Engineer: The target is a Micromonosporaceae protein annotated as containing a plant heme peroxidase family profile domain. Its sequence, possibly just one domain, is: MVMAAAGTAIATPAHAVSSSATCPRVIVIGVRGTDEAAGSGGGSYDYATGGFGGRLNLTSTVVTGTPLTARRTGLKYPAKAIAPIYPISQGQGTTNLKNLVTSLGTTCSSSTRFVLVGYSQGAHVIGDALASDSGNRIAATYRNRIAAVVFFGDPTYRVGEPFNAGGGTRNGTWPRAVGVLSEFNSRLRSYCYANDRWCQNISDPGDVHGTRYQTSAVQTAAKDFILARL

The starting design is an 81-residue minibinder: MLKDAAEELKRFLRSLKGENLTREEQKYALDFIYKKLKYNKDRFKNADRVVEILSKAIEKLSAGDDFDDIVEEIERELEKI

The predicted pose of the binder on its target:
């Protein structure tokens, strides 16, 4: 049947419509940490530019590293611990992330998938949007379209989870219940290094939290993890 | 020496004073401190009692009770510790 060439017709009209600049095959959403710089402009839930902070260069390297059409965006949320206090900032972040993914999932066809990358408070924001015990969880329809998730320095780190990386042996400051992220066992990688103040709940770190996740080694490892799942 | 969960909760409630919280934010604030204490019980004395107080407070908030009234009741219950 010559429909093999017209199976290319599958590729012609439907693929062209489903792969627009707004709705590429992959949208990478970065969620910055506490006090990292906000982006500019945009809509209700994400910035038009910026908002990634200094620890989410991964969002850029994923976009350039995949052969799929891709773009990145930064989540719009306070990213504060004071004014507003941490739980309010973090909770607003989770609400905005849920709304962003839902809005993009509704606007873009099922061929558009998501990658979520968070540092520090940003990892906490993402975790609350995915955890089975969360009242602010992204709906299953859209969770199923999340191809990969990466956390750096997650203050909700739980020892013993299969997605843990970086060798941290202590629970974080606000550890999650065991197993609430188990839907993402094959799609999540949580990098938490020994002596990280927040993901290891330790009072005198050598600023591992602020410096270790910017290294090329962890950024490359996380990129490779994500690309393998696209 | 373990920290006191009751003192931790009192400090947290004081940090909320002056915030103009929506009902959703009130629920998130109580859920936040509840999880912190519940999943770190080995770092806090009185954690079981305080977690029970918070669990009941969250139920009342979900049932529509006024947040300021709930906070006052928490503070009264904490004085018994």
């Amino acid at each position: 049947m010559v429909m093999a060439a017209a199976g290319t017709a599958i590729a012609t009209p439907a693929h062209a419509v489903s792969s627009s600049a707004t709705c590429p095959r992959v949208i990478v959403i970065g969620v910055r940490g506490t006090d990292e710089a906000a982006g500019s402009g945009g809509g209700s839930y994400d910035y038009a530019t910026g908002g990634f902070g200094g620890r989410l260069n991964l969002t850029s390297t994923v976009v350039t590293g995949t052969p799929l059409t891709a773009r990145r965006t930064g989540l719009k949320y306070p990213a504060k611990a004071i004014a507003p206090i941490y739980p309010i900032s973090q909770g607003q972040g989770t609400t905005n992330l849920k709304n962003l993914v839902t809005s993009l999932g509704t606007t873009c066809s099922s061929s558009t998938r998501f990658v979520l990358v968070g540092y520090s408070q940003g990892a906490h924001v993402i975790g609350d949007a995915l955890a089975s015990d969360s009242g602010n969880r992204i709906a299953a329809t859209y969770r199923n379209r999340i191809a990969a998730v990466v956390f750096f320095g997650d203050p909700t780190y739980r020892v013993g989870e299969p997605f843990n990386a970086g060798g941290g042996t202590r629970n974080g400051t606000w550890p999650r219940a065991v197993g609430v992220l188990s839907e993402f066992n094959s799609r999540l990688r949580s990098y938490c290094y020994a002596n990280d103040r927040w993901c290891q709940n330790i009072s005198d770190p050598g600023d591992v939290h602020g410096t270790r996740y910017q290294t090329s080694a962890v950024q490359t490892a996380a990129k490779d993890f994500i690309l393998a799942r696209l | 020496m373990l920290k006191d969960a009751a003192e931790e909760l009192k400090r947290f409630l004081r940090s909320l004073k002056g915030e103009n919280l929506t009902r959703e934010e009130q629920k998130y604030a109580l859920d936040f401190i509840y999880k912190k204490l519940k999943y770190n019980k080995d770092r806090f004395k009185n954690a079981d009692r305080v977690v029970e107080i918070l669990s009941k407070a969250i139920e009342k908030l979900s049932a529509g009770d006024d947040f300021d009234d709930i906070v006052e009741e928490i503070e009264r219950e904490l004085e018994k510790i």

Where do they meet?

Analyst: Mostly along the binder's second helix, which lies across target residues Y86, P87, I88 and H124 and reaches the target loop around W174. Nothing here is assayed; all structures and effects on binding are computed.

Engineer: True or false: E19K/E25V binds less tightly than the starting design.

Analyst: True, predicted binding is far weaker. Binder E19, in a loop, only grazes target I85, while E25 in helix 2 rests against target I88 and hydrogen-bonds to Q92. Valine cannot make that bond, but the variant has no reliable pose to show which edit matters.

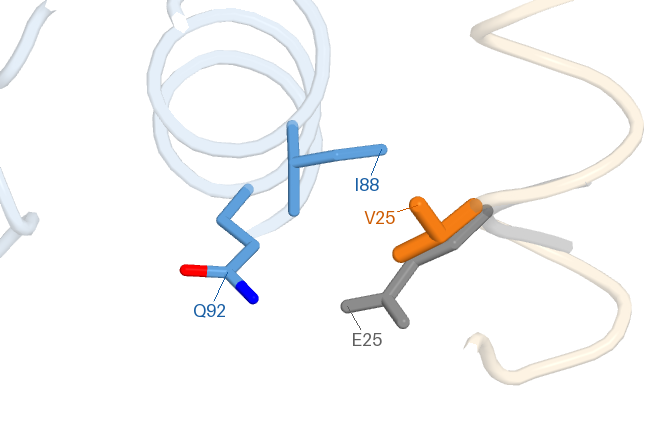
E25V overlaid on the earlier pose, with the old side chain gray, the new one orange and target I88 and Q92 blue. Dashes in these pictures mark polar contacts in a single prediction; the description keeps to bonds found in a majority of the models.

Engineer: Does E24Y/E25F hurt binding?

Analyst: Yes, badly, in the prediction. These glutamates hydrogen-bond to target T95 and Q92, respectively. Adjacent aromatic rings may fit that polar edge poorly, though their placement is uncertain.

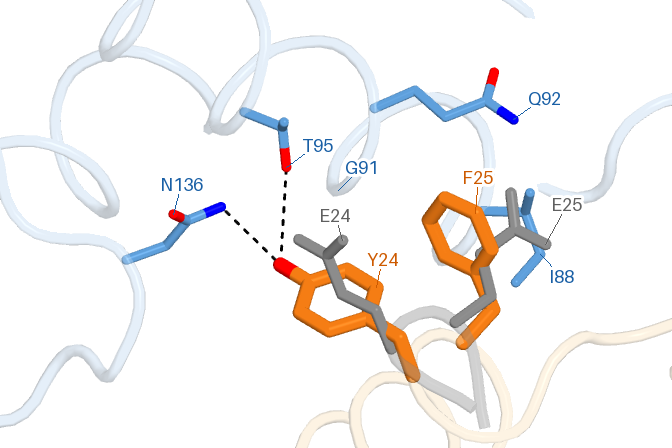
E24Y/E25F beside target I88, Q92 and T95.

Engineer: Would F32Y/K36R strengthen the grip?

Analyst: No, the modelled grip weakens sharply. Binder F32 nestles among target Y86, P87, H124 and W174, and K36 lies against W174. Burying a hydroxyl among those rings could be costly, but without a dependable pose, the arginine remains suspect too.

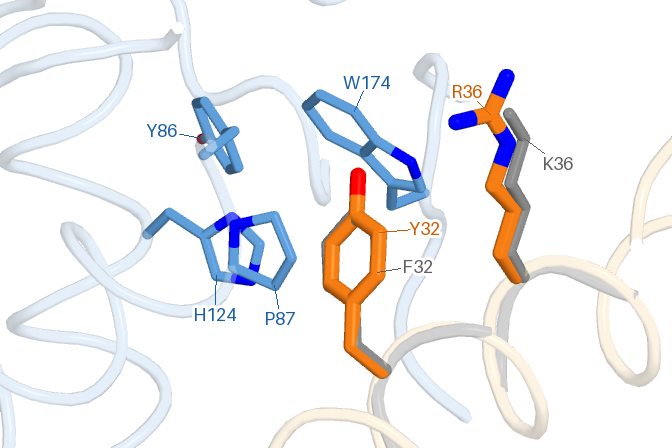
F32Y/K36R overlaid on the earlier pose, with target Y86, P87, H124 and W174.

Engineer: Does E19F/F32Y bind more tightly than the working design?

Analyst: No, computed binding is much weaker, with no clear placement. The tyrosine recurs, now with a ring replacing the glutamate near target I85. That adds to the suspicion that binder position 32 dislikes a hydroxyl, without isolating it.

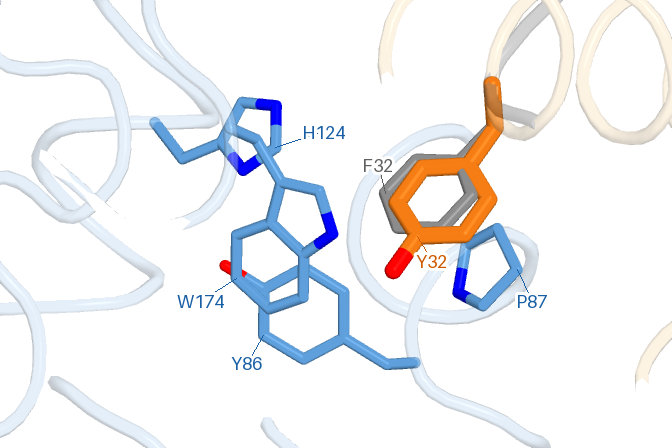
F32Y overlaid on the earlier pose, among target Y86, P87, H124 and W174.

Engineer: True or false: A29D/R43Y would boost affinity.

Analyst: False; predicted affinity plunges. In helix 2, A29 brushes target I88, and R43 skims target N171, G172 and N201. Aspartate may put a charge beside a greasy side chain, and tyrosine may suit the polar loops less well, but the pose is too uncertain to tell.

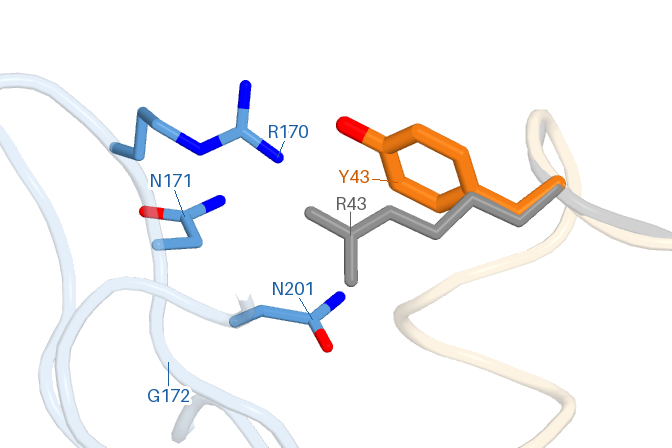
R43Y overlaid on the earlier pose, near target R170, N171, G172 and N201.

Engineer: Can you tell me whether Y28F/K36F improves or worsens binding?

Analyst: It worsens predicted binding. Binder Y28 sits against target G91, and K36 against target W174. Both edits remove polar tips, which may be useful here, though no trustworthy pose confirms that.

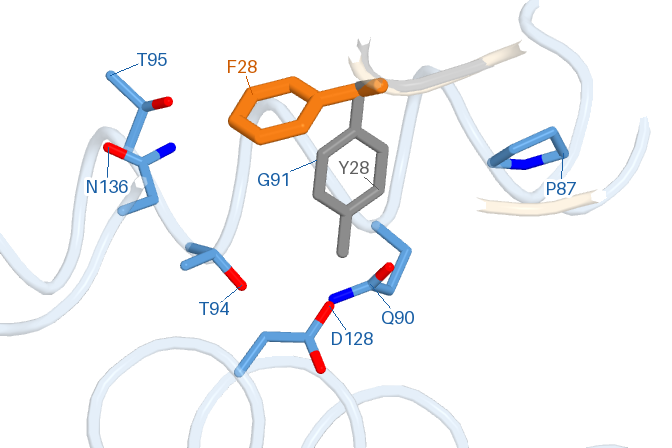
Y28F overlaid on the earlier pose, near target P87, G91 and T95.

Engineer: True or false: K35W/R43W binds less tightly than the working design.

Analyst: True, far less tightly as modelled. Tryptophan cannot replace binder K35's salt bridge to target D133, and the other new ring may crowd the target loop at N171. Where this variant sits is unresolved.

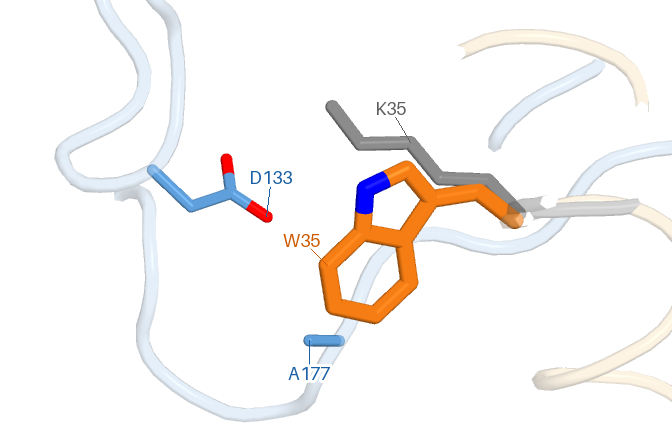
K35W overlaid on the earlier pose, beside target D133 and A177.

Engineer: Does K36I/R43T hurt binding?

Analyst: Yes, the expected loss is large, and no convincing pose emerges. Long, flexible side chains become short, branched ones, which may fail to reach target W174 and the nearby N171 and G172.

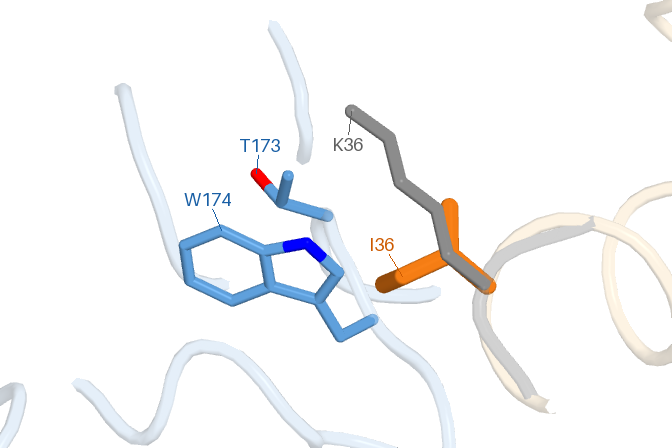
K36I overlaid on the earlier pose, beside target T173 and W174.

Engineer: Would S15V/E25H strengthen the grip?

Analyst: No, the predicted grip is much weaker. S15, in helix 1, only brushes target I85. Histidine may fit target I88 and Q92 less well than E25 does, but its contacts cannot be assigned. The starting sequence remains the working design.

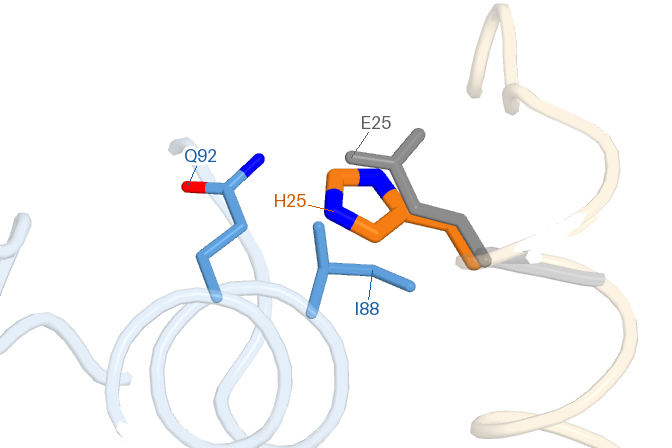
E25H overlaid on the earlier pose, beside target I88 and Q92.

Engineer: Does E24Q/D68K bind more tightly than the working design?

Analyst: Yes, far more tightly in the prediction, and both edits carry forward. Binder position 24 gives up its hydrogen bond to target T95 and keeps no lasting contact, while position 68, in helix 4, has none before or after. The contacts don't explain the gain. Making the binder less negative might help, but neither edit can take the credit alone.

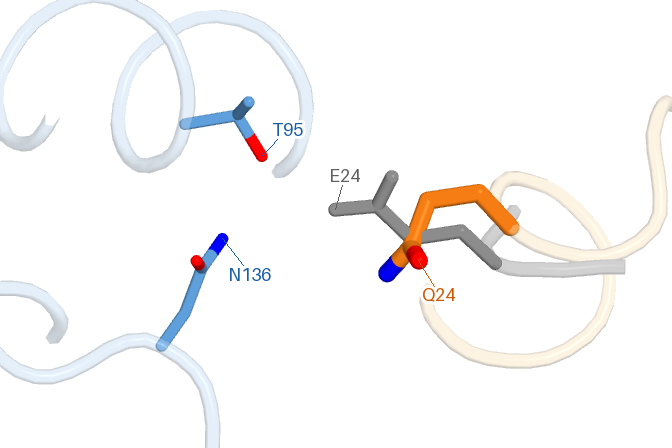
E24Q near target T95 and N136.

Engineer: True or false: L9F/K36F would boost affinity.

Analyst: False; computed affinity drops. Position 9, in helix 1, stays off the interface, and F36 meets target W174 as lysine does. Binder K35 gains a salt bridge to target D128, but binder Y39, N40 and R43 lose backbone hydrogen bonds with target R158, T173 and G172, respectively. Those losses may outweigh the new bridge.

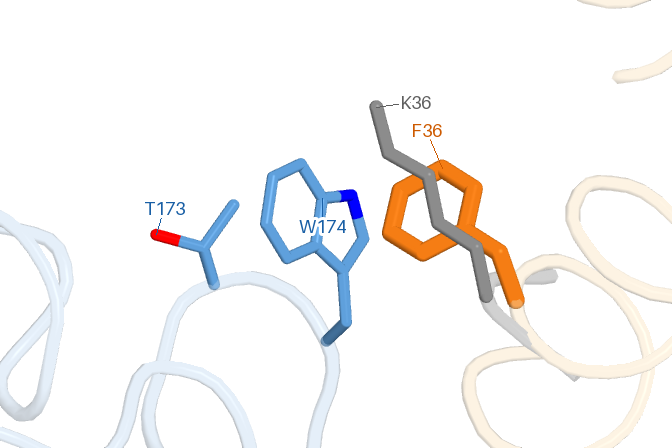
K36F beside target T173 and W174.

Engineer: Does E25D/K36F improve or worsen binding?

Analyst: It worsens modelled binding. Binder D25 keeps target I88 and makes a hydrogen bond to Q92 that the working design now lacks, while F36 keeps target W174. However, binder Y28 leaves target I88, and Y39 and N40 again lose their loop bonds, so the cost seems to fall on neighbours.

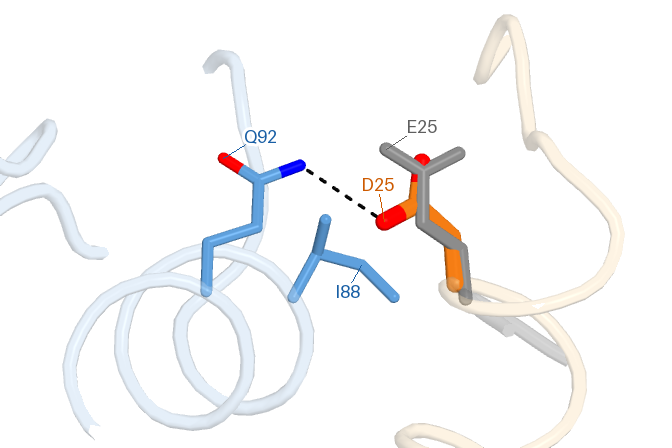
E25D beside target I88 and Q92.

Engineer: True or false: K36F/S62K binds less tightly than the working design.

Analyst: True, by a wide predicted margin. Position 62, in helix 3, has no lasting target contact either way. F36 still touches target W174, yet binder N40 and R43 lose their bonds to the target backbone at T173 and G172. Perhaps the rigid ring disturbs how the helix meets that loop.

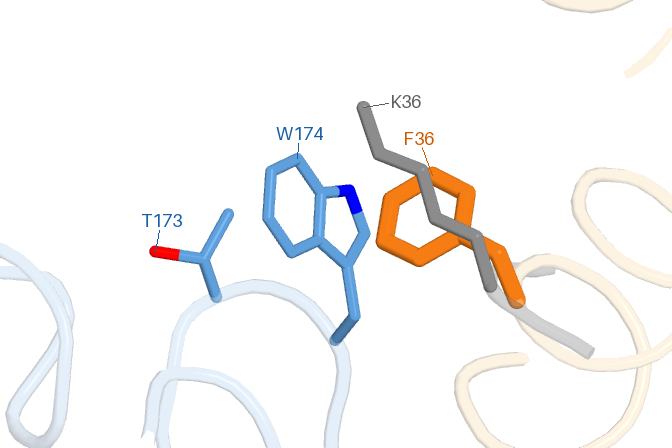
K36F with target T173 and W174.

Engineer: Does G18F/A47S hurt binding?

Analyst: No, it helps predicted binding, and both edits join the working design. Neither binder position, 18 in a loop or 47 in helix 3, holds a target contact before or after. An effect on the binder's own shape is possible, but the contacts offer no explanation.

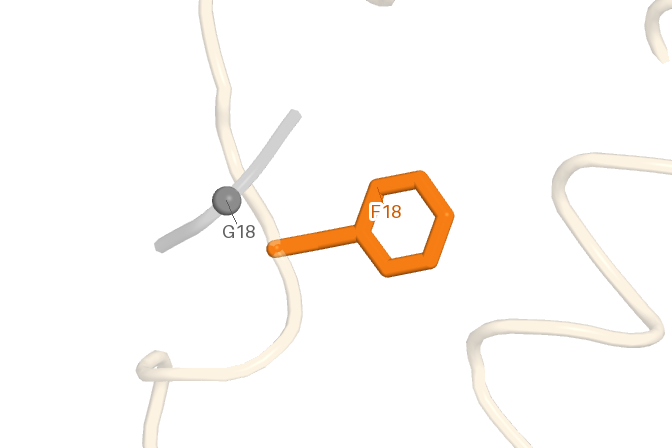
G18F with the old binder overlaid on the new pose and no target residue close enough to draw.

Engineer: Would Y28N/K36F strengthen the grip?

Analyst: No, the computed grip weakens greatly. By now binder Y28 lies against target I88, G91 and Q92, and hydrogen-bonds to T95 and the G91 backbone. Asparagine instead bonds to target Q90 and the P87 backbone, probably a poor trade for the ring's broad surface. F36 touches target T173 as well as W174, but binder Y39, N40 and R43 lose bonds to target R158, T173 and N171.

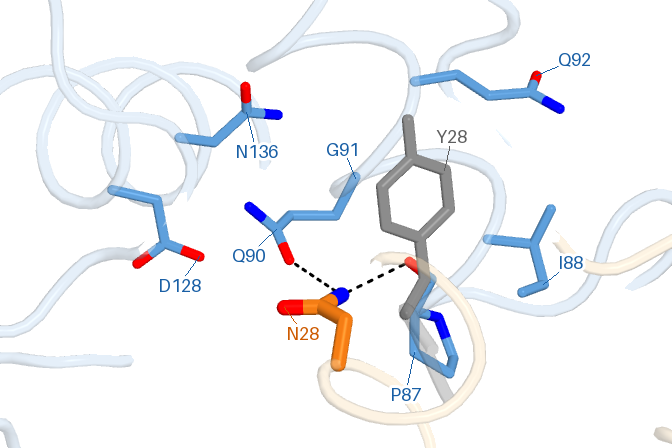
Y28N among target P87, I88, Q90, G91 and Q92.

Engineer: Does E25D/E72D bind more tightly than the working design?

Analyst: No, predicted binding is weaker. Position 72, in helix 4, stays off the interface. Binder D25 keeps target I88 and adds the Q92 bond, and binder E19 settles against target I85. But Y28 loses target I88, as in the other E25D variant, suggesting that this packing matters more than the added bond.

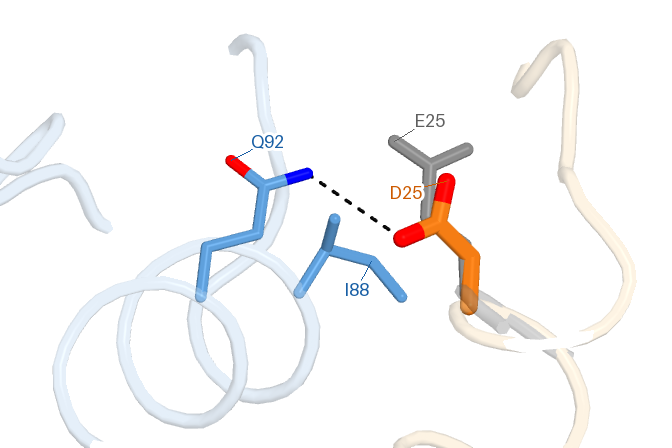
E25D with target I88 and Q92.

Engineer: Which design comes out best overall?

Analyst: The one carrying G18F/E24Q/A47S/D68K, with a confidently modelled interface and far better predicted binding than the start: MLKDAAEELKRFLRSLKFENLTRQEQKYALDFIYKKLKYNKDRFKNSDRVVEILSKAIEKLSAGDDFKDIVEEIERELEKI

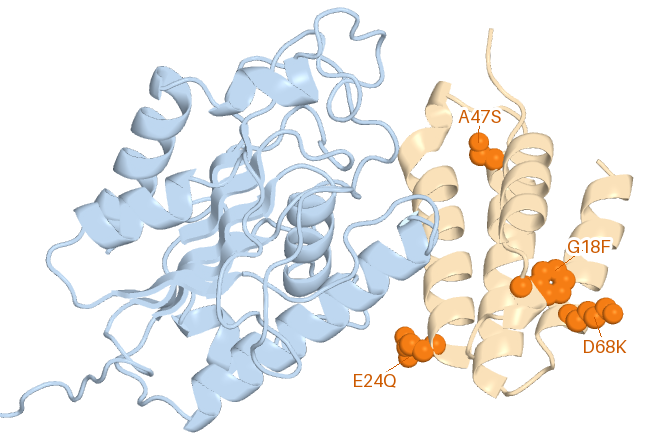
The final complex, with the target pale blue, the binder pale orange and the G18F/E24Q/A47S/D68K side chains as orange spheres.

Engineer: What does this target want from a binder?

Analyst: The predictions favor nonpolar cover for target P87 and I88, supplied by binder F12, L21 and the stem of E25. Helix 2 carries most of the interface: tyrosine at 28 to pack and hydrogen-bond, phenylalanine at 32 among the target's rings, and flexible lysine at 36 along target W174. Binder Y39, N40 and R43 then hold the target's loops through packing and backbone hydrogen bonds.

Since the edits come in pairs, individual preferences are inferences. The predicted gains come from positions that end up without steady target contacts. The predictions favor keeping the central side chains and avoiding replacements for E25, Y28 or R43, a hydroxyl at 32, or a ring at 36.